Biochemist: The target is a CopG-family ribbon-helix-helix protein from the Rhizobium/Agrobacterium group: MHLAENDNAATLTLVTNEETVARYRALRKQLDVESDAELVDLALEARDHSSLRTAANATQTKMATSLSLTLPRETLATLAEERMRTGKSYEETIREALRMLASLALSEPAFTAIELAS

The starting minibinder is: SKKVSPEKQKKIDAAIAEFKAAGDDQKNREAAIAKVHKVFGYSEKSAKKLGKSNAKYIKDNGADIYDVVERIIYNNA

Computed backbone of the complex, before any changes:
Amino acid sequence: MHLAENDNAATLTLVTNEETVARYRALRKQLDVESDAELVDLALEARDHSSLRTAANATQTKMATSLSLTLPRETLATLAEERMRTGKSYEETIREALRMLASLALSEPAFTAIELAS
Amino acid sequence: SKKVSPEKQKKIDAAIAEFKAAGDDQKNREAAIAKVHKVFGYSEKSAKKLGKSNAKYIKDNGADIYDVVERIIYNNA
């Protein structure tokens, strides 16, 4: 985690896959969001309201691409609490949240954990 | 198939009626769909963004409002 611009935000750098970065970029454009915080907060909200579970599917995708997000303290605290509760990394939590948001915002086909494994 | 409480369905049906009443008014279409998201607890700000996205999808693809709402219910019920 890098130094923040101020006491209320910090830069979180994730090492993830190209699919996730592409999804992030597409969602940013589709939702016309103005900040990383707006997109991540919406994604976490979508995950919290969803009854669907997604599986992280990185079987065919290399985890070697960096994504840097400037996030407010409140969002970082939520991610830290989630990590303590679930054991999932920040990258995994955000990647899953973005997939859920994409099902709502990009009008992609509905999916389940079983379908993702195929 | 996913279902919602009668109270939620009543609110969703009212939002669909609002969408239909909007005709080609894209801002009113967006607001109507945003209300469907609010039924599932999304904040006003988030519901606005999602409503805009779904209204754009309907416009771009000629999609049926009932299919879009069914997808929202499926993902959030």

Structural biologist: All structures and outcomes here come from computer prediction, and none has experimental confirmation.

Biochemist: What happens with F40I and S46R?

Structural biologist: Predicted binding is weaker. In the template, our best design so far, F40's backbone hydrogen-bonds to target H49, and S46, in helix 3, to target E45. The mutant has no reliable placement, leaving the responsible substitution unclear.

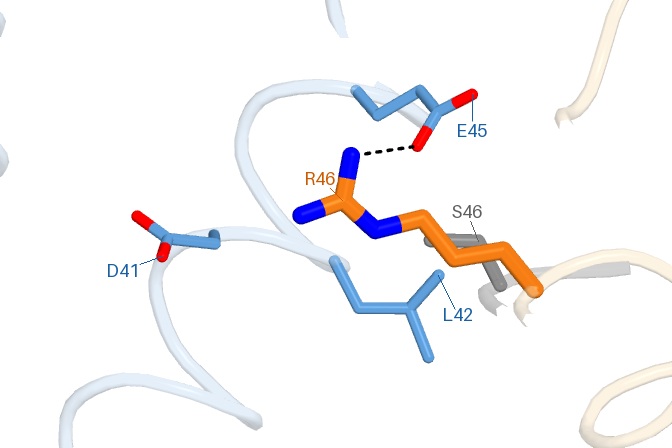
S46R near target D41, L42 and E45, with the old side chain gray, the new one orange and target residues blue. Only one of the repeated predictions is pictured each time, with dashes for its possible hydrogen bonds; some don't hold up in repeat predictions, and the text doesn't count them.

Biochemist: And S53T with N75Y?

Structural biologist: Predicted binding is essentially unchanged. Binder 53 trades hydrogen bonds to target Q30 and A105 for packing against Q30 and L31. In helix 4, Y75 keeps contact with target L104 and adds L52 and S103. Gains and losses may cancel, and the template stays.

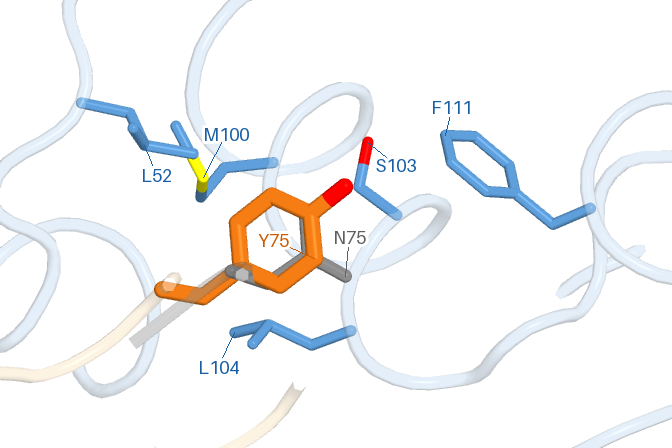
N75Y among target L52, S103 and L104.

Biochemist: What about L50W and K52F?

Structural biologist: The pair is predicted to be damaging. Binder L50 normally rests against target L42, and binder K52 forms a salt bridge with target D32. Added bulk or lost charge could matter, but the modelled complex is too uncertain to say.

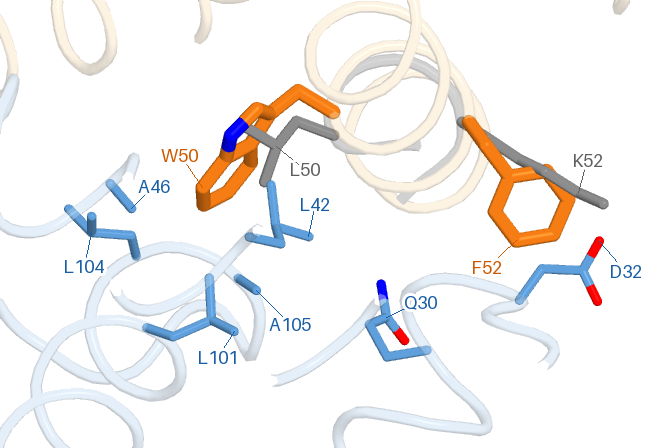
L50W and K52F near target D32, L42 and L101.

Biochemist: Suppose we combine L50K, K56L and N75S?

Structural biologist: Predicted binding is much weaker, with no dependable binding arrangement. Binder K56 only grazes target Q30, whereas L50 and N75 each contact a target leucine. A charge beside target L42 is a plausible culprit, though not an isolated one.

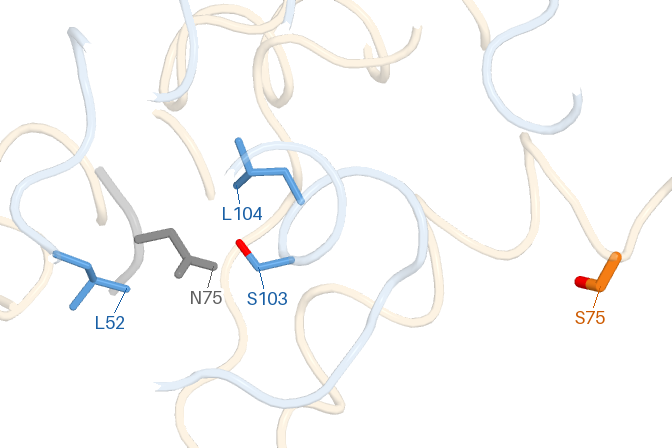
N75S, overlaid on the earlier design's pose, near target L52, S103 and L104.

Biochemist: How does Y42F fare?

Structural biologist: It is predicted to bind better and becomes the template. This loop residue lies against target E45, A46 and H49 with either ring, so the hydroxyl seems dispensable. New hydrogen bonds join binder S43, N75 and N76 to target E45, S51 and H49, respectively, perhaps because the binder seats more snugly.

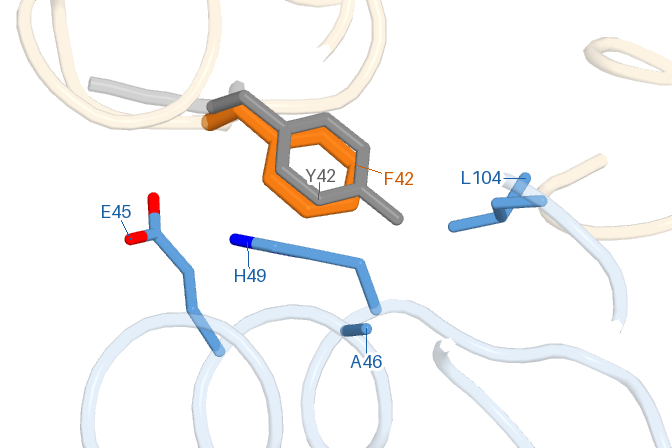
Y42F against target E45, A46 and H49.

Biochemist: What does K49Y do?

Structural biologist: Predicted binding is reduced. Binder K49 has a salt bridge to target E38 and a hydrogen bond to the D32 backbone. Tyrosine instead hydrogen-bonds to E38 and lies against target V33 and L42. Binder K45 takes over the salt bridge, but N75 and N76 each lose a hydrogen bond, which may outweigh the new packing.

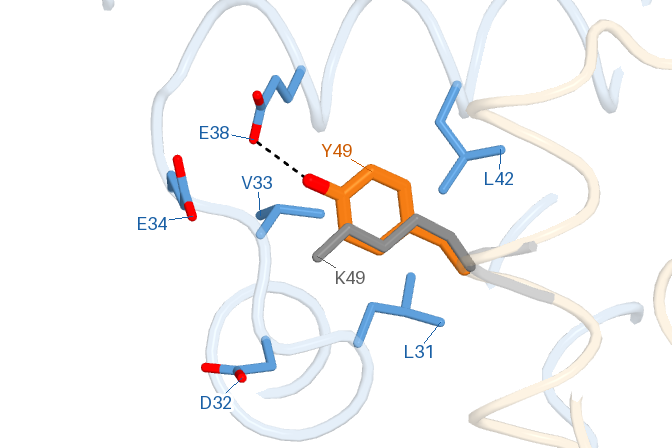
K49Y near target D32, V33, E38 and L42.

Biochemist: And L50Y together with Y57H?

Structural biologist: That mutant is predicted to bind far worse. Binder Y50 leaves target L42 for L101 and L104, while H57 loses tyrosine's contact with target S107. Binder F42 and Y74 also lose contacts, suggesting a disturbance across the interface.

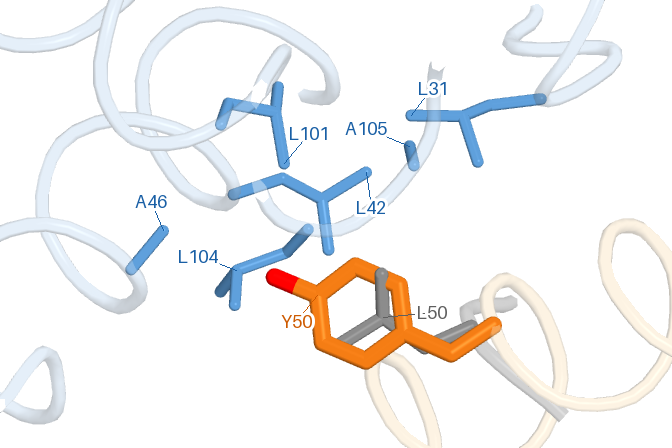
L50Y among target L42, L101 and L104.

Biochemist: What comes of F42K and N76K?

Structural biologist: They are predicted to be harmful, and the binder shifts. Of the ring's three target partners, K42 keeps only E45. Binder K76 merely brushes target D48 and H49, losing asparagine's bond to the H49 backbone. A flexible lysine probably covers this surface less well than a ring, though both substitutions may contribute.

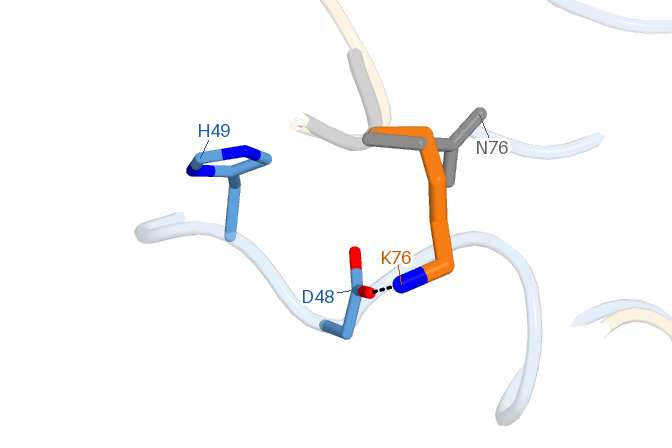
N76K near target D48 and H49, with the old binder overlaid on the new pose.

Biochemist: How about S46A, K49E and L50F?

Structural biologist: Predicted binding is greatly reduced, and no trustworthy complex emerges. Alanine cannot make serine's bond to target E45, glutamate could repel target E38, and phenylalanine may crowd target L42. Their effects cannot be separated here.

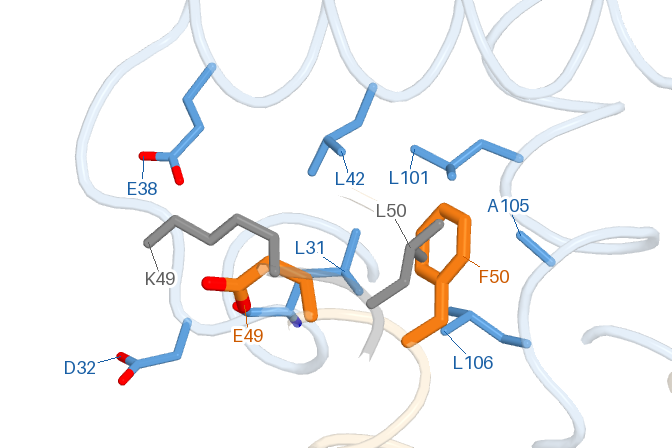
L50F and K49E near target D32, E38 and L42.

Biochemist: And S46K by itself?

Structural biologist: It is predicted to be very damaging. Lysine might seem a natural partner for target E45, yet serine's hydrogen bond gives way to a complex with no settled placement. The long side chain may simply not fit.

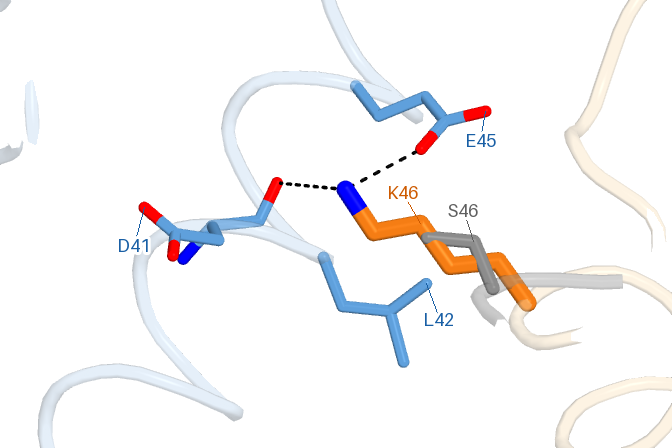
S46K near target D41, L42 and E45.

Biochemist: Then what of S46A alone?

Structural biologist: Predicted binding is weaker. Alanine only skims target L42 and E45, without the hydrogen bond. The binder's L50 packing and K52 salt bridge also disappear, so the serine hydroxyl probably helps position helix 3.

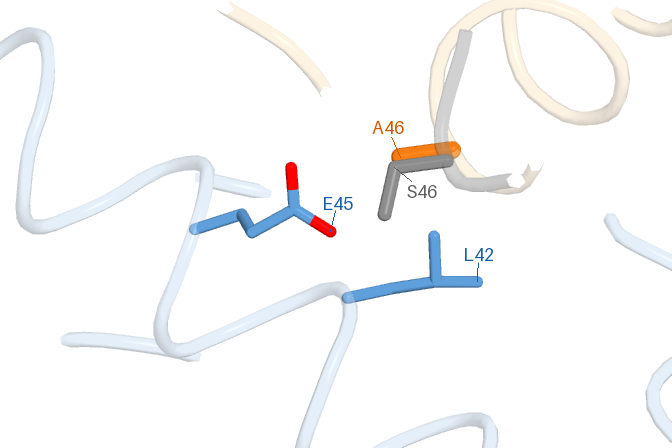
S46A beside target L42 and E45.

Biochemist: What about K49Y with N75F and N76L?

Structural biologist: Predicted binding is stronger, and all three enter the template. Binder Y49 again trades its salt bridge for a hydrogen bond to target E38, and packs against L31, V33 and L42. F75 swaps a hydrogen bond to target S103 for broader packing across L52, S103 and L104. L76 replaces its bond to target H49 with packing on H49 and L104. Since K49Y alone is predicted to be harmful, the hydrophobic pair probably supplies the gain or makes the tyrosine useful.

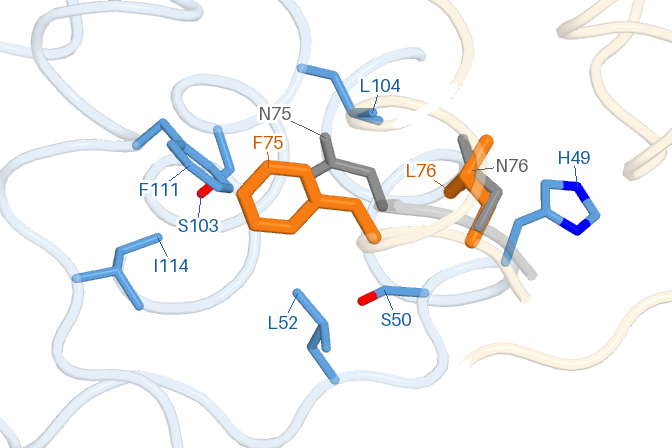
N75F and N76L against target H49, L52, S103 and L104.

Biochemist: How does S46I do?

Structural biologist: It is predicted to bind much worse. Isoleucine touches target L42 and E45 but cannot make serine's hydrogen bond, and binder L50 loses contact with L42. The branched side chain may wedge the helix away.

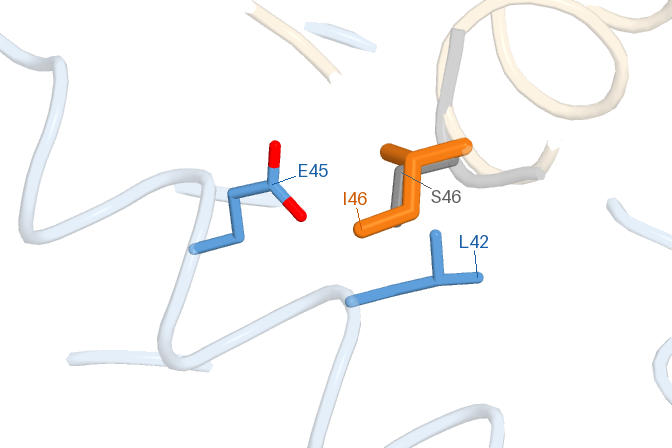
S46I against target L42 and E45.

Biochemist: And S43K with F75I?

Structural biologist: These are predicted to be advantageous, and both join the template. Binder K43 keeps the loop's backbone bond to target E45, replacing the side-chain bond with packing. Its charge may suit that acidic neighbour, though no salt bridge appears. I75 retains phenylalanine's packing partners and adds a backbone bond to target S51, while binder Y57 gains contact with target S107. Neither substitution can take sole credit.

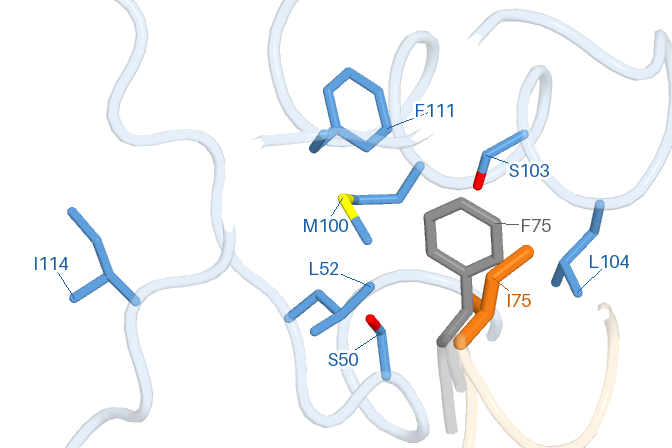
F75I among target S50, L52, S103 and L104.

Biochemist: What happens with E70K and I75F?

Structural biologist: They are predicted to be tolerated, with no clear gain, so the template stands. Binder 70 makes no lasting target contact with either charge. F75 covers the same target residues as isoleucine but loses the backbone bonds to S50 and S51. Gains elsewhere, including binder K52's salt bridge to target D32, may compensate.

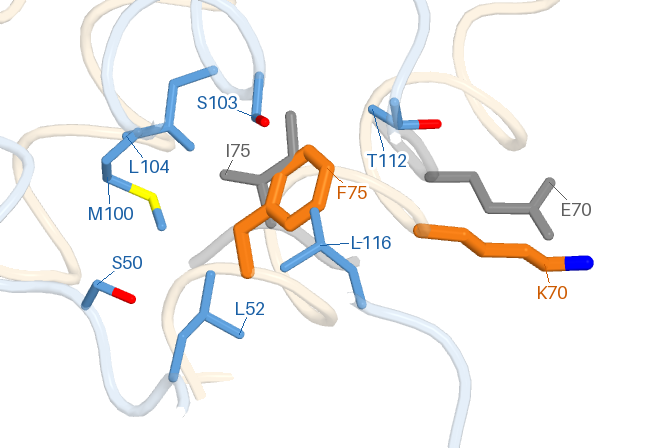
I75F and E70K, with target S50, L52, S103 and L104.

Biochemist: What does L50T do?

Structural biologist: Predicted binding is far weaker, and the binder cannot be placed with confidence. Threonine is shorter and more polar than leucine, so it probably cannot supply the hydrophobic contact with target L42.

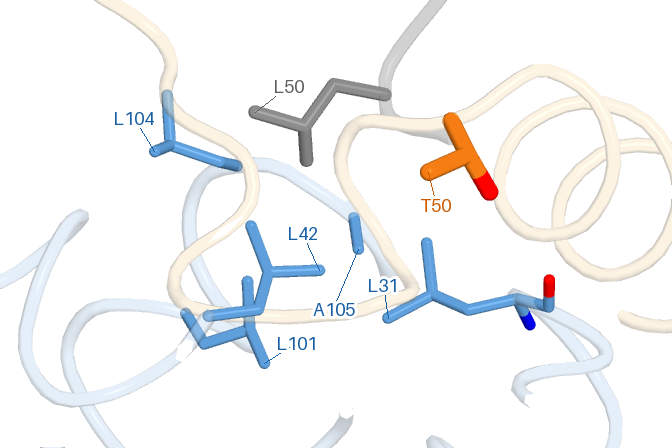
L50T, overlaid on the earlier design's pose, near target L31, L42 and L101.

Biochemist: And I75E with L76Y?

Structural biologist: This pair is predicted to be severely harmful. Binder E75 hydrogen-bonds to target S103 and still touches L104, but loses L52 and the backbone bonds to S50 and S51. Y76 keeps leucine's partners, target H49 and L104, so the charge among leucines is the likelier cause.

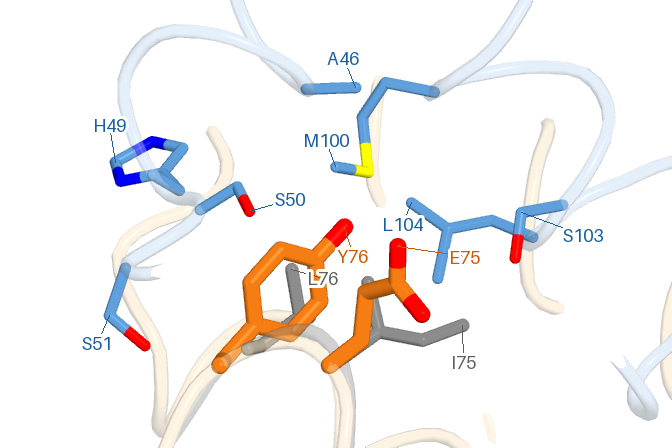
I75E and L76Y near target H49, S50, S51, S103 and L104.

Biochemist: Which design comes out best?

Structural biologist: The template carrying Y42F, S43K, K49Y, N75I and N76L, predicted to bind far better than the starting design: SKKVSPEKQKKIDAAIAEFKAAGDDQKNREAAIAKVHKVFGFKEKSAKYLGKSNAKYIKDNGADIYDVVERIIYILA

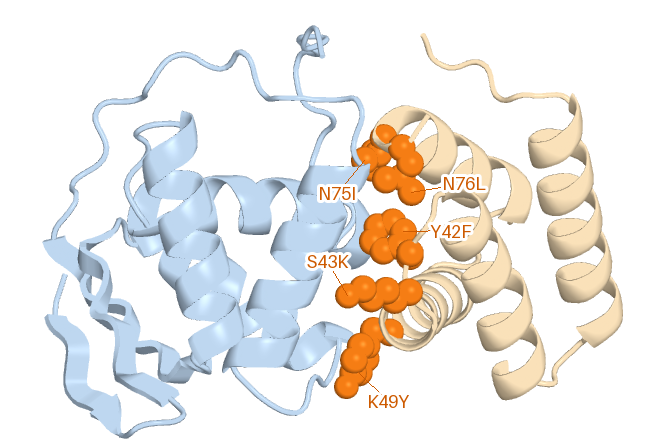
The whole final complex, with the target pale blue, the binder pale orange and side chains that differ from the start as orange spheres.

Biochemist: So what does this target want from a binder?

Structural biologist: The predictions favor a small hydrogen-bonding serine at binder 46, facing target E45, and leucine at binder 50, against target L42. Phenylalanine suits binder 42, over target E45, A46 and H49. Hydrophobic residues at binder 75 and 76, here isoleucine and leucine, cover target L52, L104 and H49, with backbone bonds to S50 and S51 alongside. Binder Y49, by target E38, and K43, by target E45, are supported only in combination with other substitutions.

The predictions argue against bulk or loss of the hydroxyl at binder 46, and against threonine at 50. Less certainly, because these come only in combinations, they disfavor rings or lysine at 50, lysine at 42 and 76, and glutamate at 49 and 75.